Engineer: The target is a bacterial acetyltransferase of the GNAT family, and the site lies mostly on its beta strands, with some neighbouring loops.

The target sequence is MIVREYRKSDLPEISRLFYNTIHQINSRDYIREQIEAWAAEIKDELFWQERFRNDLVYVVETNHSIVGFTNFKTTGYIDCFYVHHQWQGQGVGSLLIKKIESEARKQQISLLFLEASITAMPFFKAKGFVVIREQERLYNGCRFKQFYLEKSFII

The starting minibinder, 69 residues long, is MTRKERVSQYMRNMKQVLANNPEVSEEIKKEIKELLKELEEEVEKGPTEESYDRLMDKHIDILQKVASQ

This is the structural model for those sequences.
């Protein structure tokens, strides 16, 4: 498994990975209505190009397949963080976090932050993120419980 | 981390966000500068639970605005 910068040619796999992980993994913690509000359809390339605009975007590749991706901003915001549903618990997320933290140090980003799903929150806690508060997001007509997490560095 | 240490971390983070993101709107830059002034004052005074919670909420709100640009 290797971590690399994304390419536009990765977007079809990223789209399928996003859809499948939400429907296969996040569905354990969210009801059908919420899953449909989150990912009713496979997002097109324009959605991702806009979502990734001005972001640092990394993928984990193994055997020519994308098994994880993340995008984050130089403000320290981690936006998307997804691991392929068939590759859960195999160190893919750890590789992505390690890459984010390495890049944060290079960019002199002193604090990483994100809004984690119920599903993702335990992973980020295990990586040294601190839950600062619980919150609720209204998205496509559904309410989602989220956790605001931070991880600070001394640079 | 103590409340004072956390407030100091927010101050460093706001300074760095301002320095590293010159393209954020002038409105957001103004909010960051106002929060920096409050953070500096509160570190000197020693934050209470109430002042820390208020500053934490402002810090989160600004970061979420920057993230949505």
């Amino acid at each position: 498994m290797i971590v690399r910068e994304y390419r536009k040619s990765d977007l079809p796999e990223i789209s399928r990975l996003f859809y499948n992980t939400i429907h296969q993994i996040n569905s354990r913690d969210y009801i059908r209505e919420q899953i449909e509000a989150w990912a009713a359809e496979i997002k097109d390339e324009l959605f991702w190009q806009e979502r990734f605009r001005n972001d640092l975007v990394y993928v984990v590749e193994t055997n020519h397949s994308i098994v994880g991706f993340t995008n984050f901003k130089t403000t320290g915001y981690i936006d998307c963080f997804y691991v392929h549903h068939q590759w859960q618990g195999q160190g893919v997320g750890s590789l992505l976090i390690k890459k984010i933290e390495s890049e944060a140090r290079k960019q002199q980003i002193s604090l990483l932050f994100l809004e984690a799903s119920i599903t993702a929150m335990p992973f980020f806690k295990a990586k040294g993120f601190v839950v600062i508060r619980e919150q609720e997001r209204l998205y496509n007509g559904c309410r989602f419980k989220q956790f605001y997490l931070e991880k600070s560095f001394i640079i | 981390m103590t409340r004072k240490e956390r407030v100091s971390q927010y101050m460093r983070n706001m300074k760095q966000v301002l320095a590293n993101n010159p393209e954020v709107s002038e409105e957001i830059k103004k909010e960051i500068k106002e929060l920096l002034k409050e953070l500096e004052e509160e570190v000197e005074k020693g934050p209470t639970e109430e002042s820390y919670d208020r500053l934490m909420d402002k810090h989160i709100d600004i970061l979420q605005k920057v993230a949505s640009q």

How do they meet?

Analyst: Every structure and outcome here is computed, and none is measured. Binder helix 1 lies against target Ser110, Leu111, Glu150 and Ser152, and the following loop reaches target Thr74. Helix 3 covers target Thr75, Tyr77, Phe113, Glu115, Ile132, Arg133 and Tyr148. Each mutant is built on and compared with the best design so far, called the reference.

Engineer: Does the A67F mutant bind less well than the reference?

Analyst: Yes, it is predicted to bind far less well. Binder Ala67 in helix 3 rests against target Tyr77, and with phenylalanine no reliable binding arrangement emerges. The ring probably needs more room than this spot offers, so alanine stays.

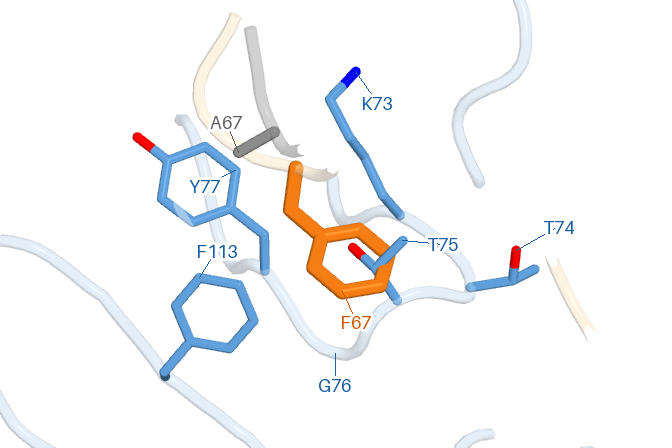
A67F laid onto the earlier pose near target Tyr77 and Phe113, with the old side chain gray, the new one orange and target residues blue. Throughout, dashed lines are the polar contacts of just the one model drawn; only those that persist from model to model count as bonds in the text.

Engineer: Are Q9L, N21M, D61Y and Q64L together likely to make the binder stickier?

Analyst: No, predicted binding is about unchanged. Binder Leu9 still touches target Ser152, and Met21 trades a hydrogen bond to target Thr74 for contact with Thr75. Binder Tyr61 loses the salt bridge to target Arg133, while Leu64 replaces a hydrogen bond to target Glu115 with packing against Tyr77, Phe113 and Glu115. New packing may offset lost polar bonds. None of these edits is kept.

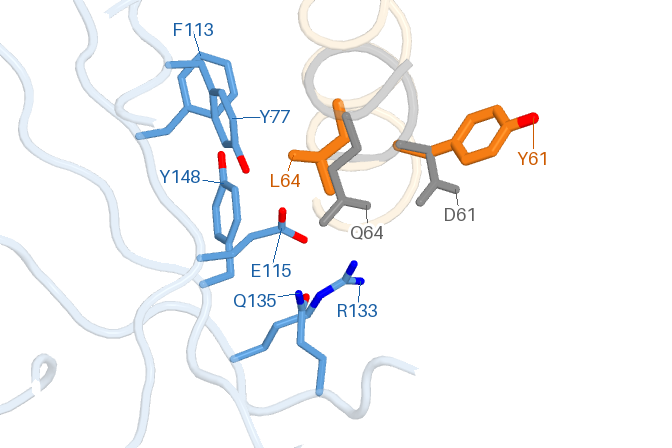
Q64L and D61Y with target Tyr77, Phe113, Glu115 and Arg133.

Engineer: Does combining Q16I, M56F, D57N and L63R improve binding, or is it a liability?

Analyst: It's a large predicted liability. In the reference, binder Gln16 hydrogen-bonds to target Gln108 and Ser110, while binder Met56, Asp57 and Leu63 meet target Ile132, Arg133 and Phe113 respectively. The mutant cannot be placed with confidence and is dropped. Burying arginine against target Phe113 could be costly, but no single edit can be blamed.

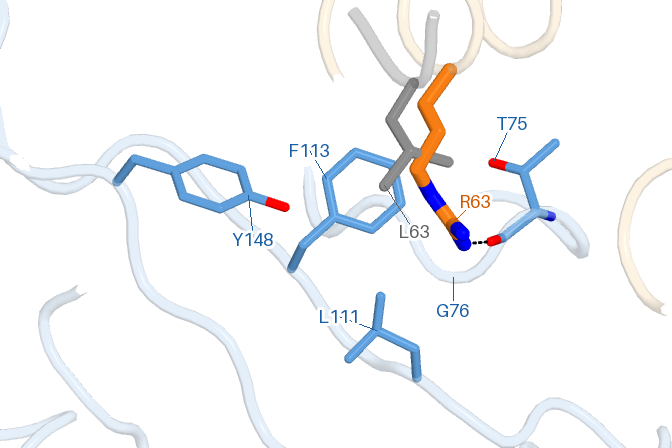
L63R with target Leu111, Phe113 and Tyr148.

Engineer: In what direction, if any, would Q64N move binding?

Analyst: Downward, by prediction. Binder Gln64 in helix 3 hydrogen-bonds to target Glu115, whereas the mutant has no dependable docked structure. Asparagine carries the same amide on a shorter chain, which may not reach. Glutamine stays.

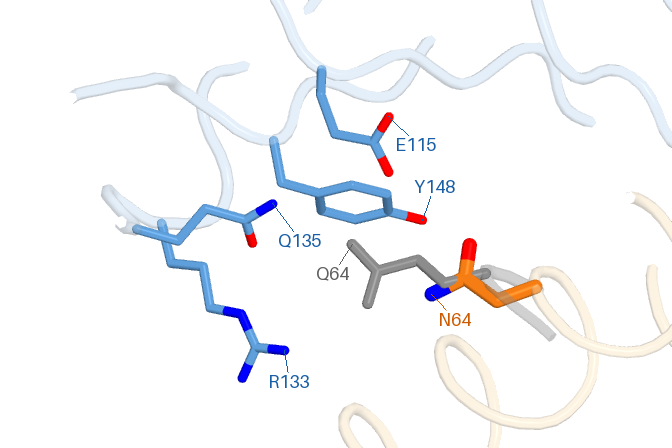
Q64N with target Glu115, Arg133 and Gln135.

Engineer: Does the I60L mutant bind less well than the reference?

Analyst: Yes, its computed binding is weaker. Binder Ile60 in helix 3 lies against target Arg133 and Tyr148, and leucine leaves the binder's placement uncertain. The two differ only in branching, and the contacts don't explain the loss. The reference stands.

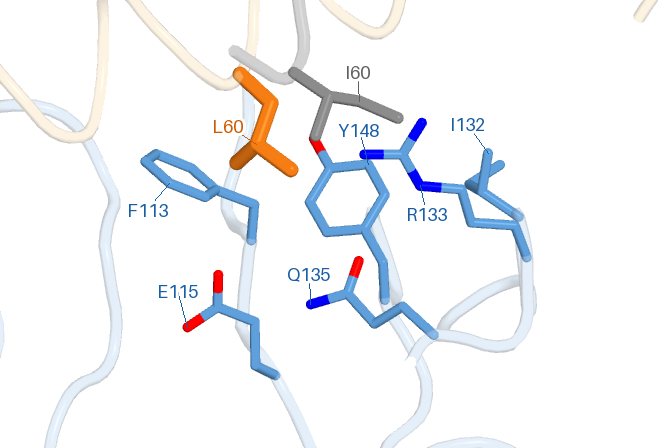
I60L with target Ile132, Arg133 and Tyr148.

Engineer: Is N21Q likely to make the binder stickier?

Analyst: No, it is expected to be less sticky. Asn21 in the binder's loop hydrogen-bonds to target Thr74, and the mutant yields no trustworthy complex. The longer chain may put the amide out of position for that bond. The edit is discarded.

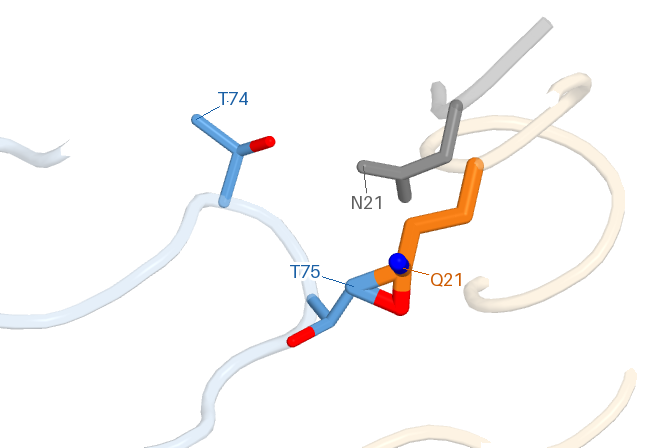
N21Q with target Thr74 and Thr75.

Engineer: Does L63M improve binding, or is it a liability?

Analyst: It improves predicted binding. Like leucine, binder Met63 in helix 3 sits against target Phe113. Nearby, binder Ile60 gains contact with target Ile132, and binder Gln64 with target Tyr148. Flexible, unbranched methionine may let the helix settle more snugly. This mutant becomes the reference.

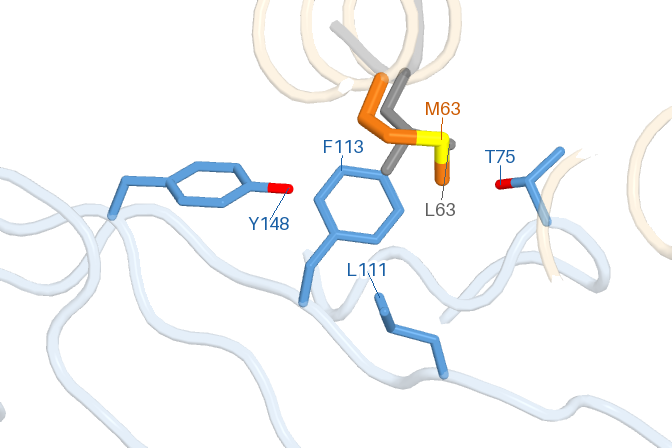
L63M with target Leu111, Phe113 and Tyr148.

Engineer: Which way, if at all, would D57E move binding?

Analyst: Modelled binding stays about where it is. Both aspartate and glutamate at this helix 3 position form a salt bridge with target Arg133, suggesting that the flexible arginine accommodates either length. The binder keeps Asp57.

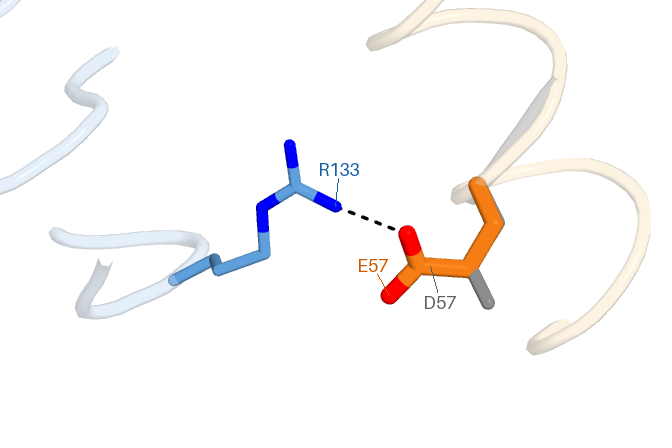
D57E with target Arg133.

Engineer: Does the I60D mutant bind less well than the reference?

Analyst: Yes, far less well in the prediction. Binder Ile60 touches target Ile132, Arg133 and Tyr148, but with aspartate no convincing complex forms. Despite the nearby arginine, a short carboxylate probably pays heavily for shedding water against this partly nonpolar patch. The edit is dropped.

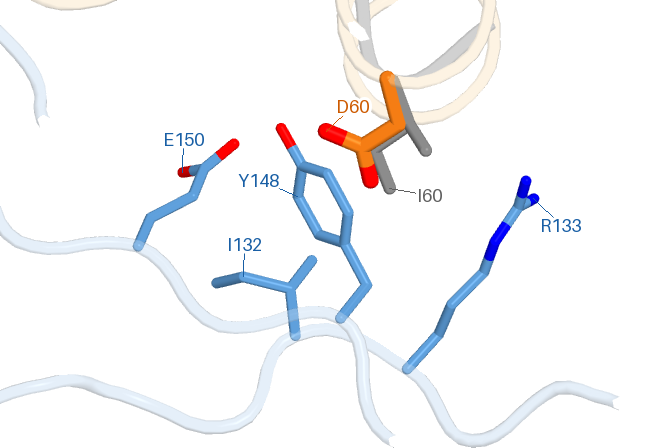
I60D laid onto the earlier pose, with target Ile132, Arg133, Tyr148 and Glu150.

Engineer: Is I60R likely to make the binder stickier?

Analyst: Yes, it is predicted to be stickier. Binder Arg60 leaves target Ile132, still lies along Arg133 and Tyr148, and adds a hydrogen bond to Gln135. Its long stem may supply the packing while its charged tip finds a polar partner. Binder Tyr10 and Asn13 gain hydrogen bonds to target Glu150 and Ser110 respectively, although binder Gln64 loses one to target Arg133. I60R is carried forward.

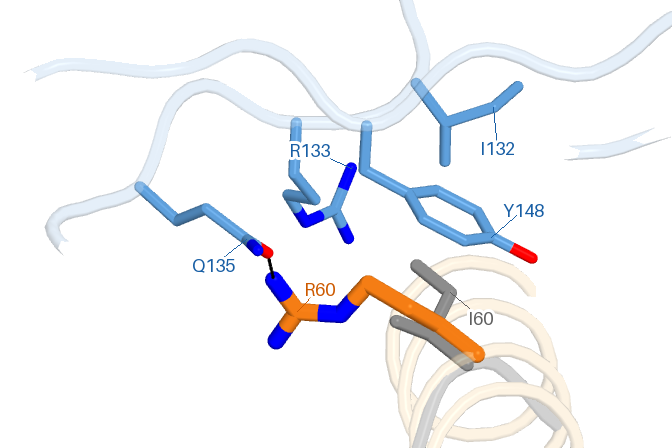
I60R with target Arg133, Gln135 and Tyr148.

Engineer: Does Q16T with R60F improve binding, or is the pair a liability?

Analyst: It improves computed binding. In binder helix 1, Gln16 by now only grazes the target, whereas Thr16 hydrogen-bonds to target Ser110. Binder Phe60 gives up the bond to target Gln135 but keeps contact with Arg133 and Tyr148, both plausible partners for a ring. Binder Asn13, Met56 and His59 lose contacts. Neither edit can be credited alone, and both enter the reference.

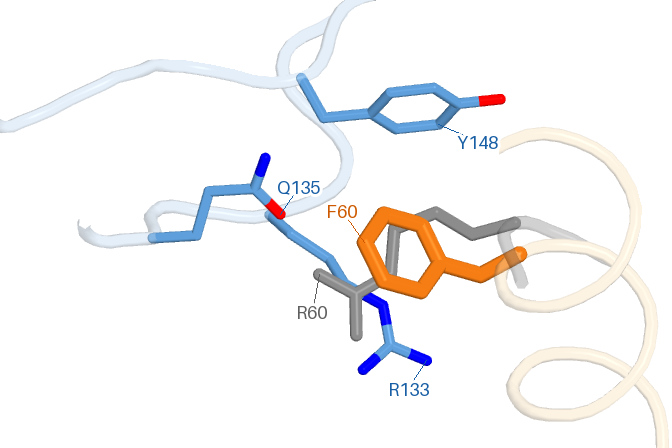
R60F with target Arg133, Gln135 and Tyr148.

Engineer: In what direction, if any, would N13M and N21S move binding?

Analyst: Sharply downward, as modelled. Binder Met13 in helix 1 keeps contact with target Leu111 and extends to Phe113. Binder Ser21 retains the hydrogen bond to target Thr74 but loses packing against Thr74 and Thr75. Binder Asn20 swaps a bond to target Gln107 for one to Thr74. With packing also gained elsewhere, the contacts don't explain so large a drop. Neither edit is kept.

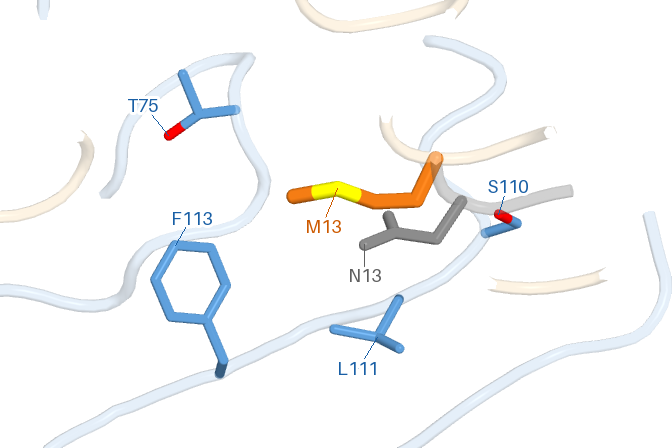
N13M with target Ser110, Leu111 and Phe113.

Engineer: Does the mutant with Y10Q, N20S, N21Q and F60H bind less well than the reference?

Analyst: Yes, its predicted binding is far weaker. Binder Gln10 loses tyrosine's contacts with target Leu111 and Glu150, and the whole binder shifts. Its Ser20 now bonds to target Ser110 instead of Gln107 and Gln108, its Gln21 leaves target Thr74 for nearby backbone, and its His60 bonds to target Glu115 and Gln135. Binder Gln64 loses its bond to target Glu115. The new bonds apparently don't repay the disruption, so the reference stands.

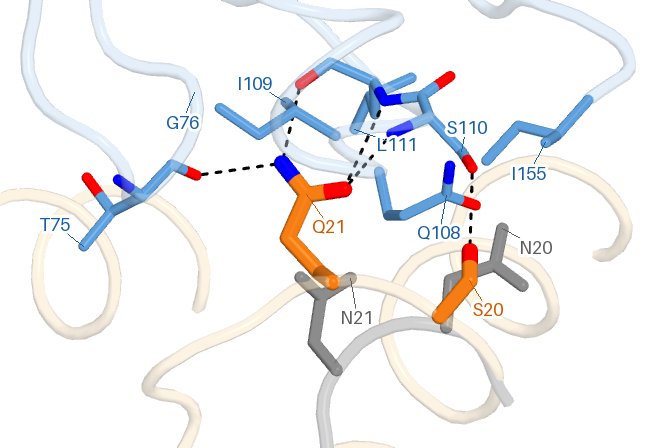
N21Q and N20S, with the old binder laid onto the new pose, near target Thr75, Ile109, Ser110 and Leu111.

Engineer: Are Q9L, R12K, V17I and F60A likely to make the binder stickier?

Analyst: Yes, stickier by prediction. In binder helix 1, Leu9 keeps contact with target Ser152, Lys12 stays peripheral, and Ile17 rests on target Thr75, which valine only brushes. Binder Ala60, though small, still meets target Arg133 and Tyr148. Binder Met56, Asp57 and His59 gain contacts, perhaps because helix 3 sits closer, while binder Tyr10 and Asn20 lose some. The edits share the credit and all join the reference.

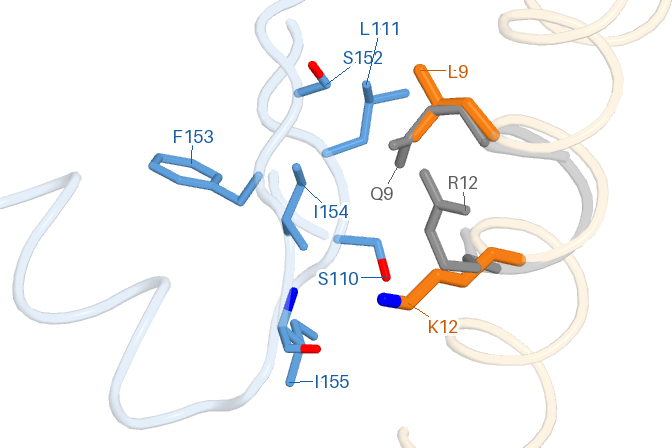
Q9L and R12K with target Ser110, Ser152 and Ile154.

Engineer: Does L9Y improve binding, or is it a liability?

Analyst: It's a predicted liability. Beyond leucine's contact with target Ser152, binder Tyr9 hydrogen-bonds to the backbone of target Ser110 and Phe153. However, binder Arg6 loses its salt bridge to target Glu150, binder Thr16 its bond to target Ser110, and binder Ala60 its contact with target Arg133. The bulky ring may nudge the binder out of place. Leucine stays.

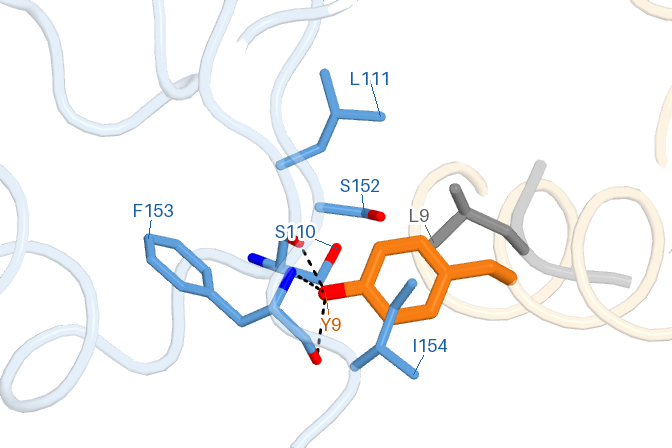
L9Y with target Ser110, Ser152 and Phe153.

Engineer: Which way, if at all, would D61E and Q64F move binding?

Analyst: Steeply downward in the prediction. Binder Glu61 hardly reaches target Arg133, aspartate's salt-bridge partner. Binder Gln64 hydrogen-bonds to target Glu115, Arg133 and Gln135, whereas phenylalanine merely leans on Glu115. Leaving those polar groups unpartnered probably hurts, though the edits' effects can't be separated. Both are dropped.

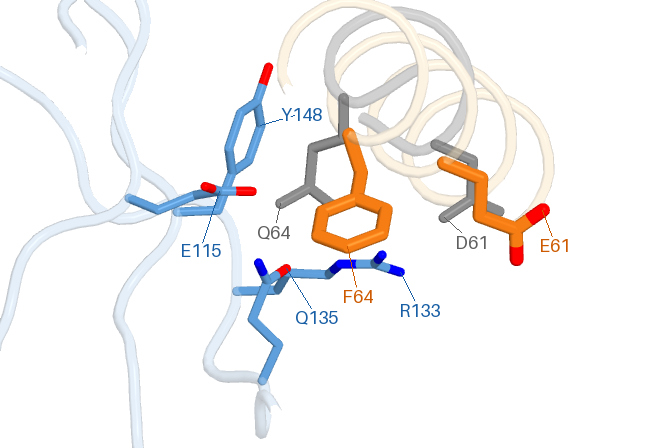
Q64F and D61E with target Glu115, Arg133 and Gln135.

Engineer: Does the mutant with M11I and N21H bind less well than the reference?

Analyst: No, it is predicted to bind better. Binder Asn21 at this stage only rests against target Thr75, while His21 touches both Thr74 and Thr75 and hydrogen-bonds to the Thr74 backbone. Binder Thr16 loses its bond to target Ser110. Histidine's polar ring plausibly suits this loop, but M11I in helix 1 could contribute indirectly, despite having no lasting target contact before or after. Both edits are kept.

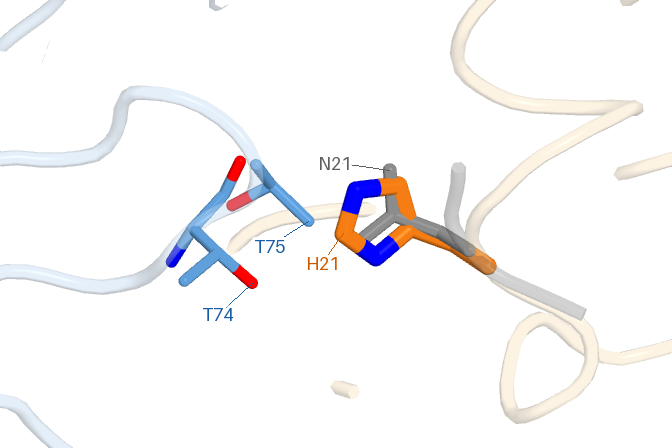
N21H with target Thr74 and Thr75.

Engineer: Which design is best overall?

Analyst: That latest mutant, with the sequence MTRKERVSLYIKNMKTILANHPEVSEEIKKEIKELLKELEEEVEKGPTEESYDRLMDKHADIMQKVASQ

It carries Q9L, M11I, R12K, Q16T, V17I, N21H, I60A and L63M. Its interface is confidently modelled, and it is predicted to bind far better than the start.

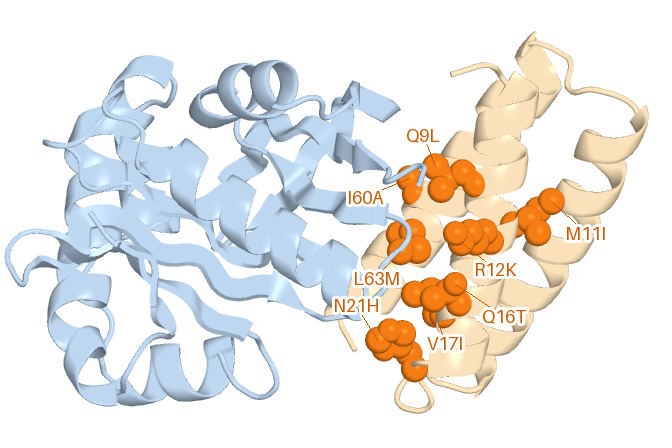
The whole final complex, with the target pale blue, the binder pale orange and side chains that differ from the start as orange spheres.

Engineer: What does this target want from a binder?

Analyst: The predictions favor close nonpolar packing beside a preserved polar network. On binder helix 3, that means methionine at 63 against target Phe113, small alanine at 67 against target Tyr77, acids at 57 and 61 for target Arg133, and glutamine at 64 for target Glu115. Binder position 60 follows no simple size rule: arginine helps, and phenylalanine and alanine appear in improved combinations, yet leucine hurts and aspartate hurts badly.

Elsewhere, the favored design meets target Glu150 with binder Arg6, Tyr10 and His59, target Ser152 with binder Leu9, and the target's Thr74 and Thr75 loop with binder Ile17 and His21. The predictions argue against large aromatic rings at binder positions 9 and 67, a shortened amide at 64 and a lengthened one at 21. They also caution against adding contacts at the expense of those already holding the binder in place.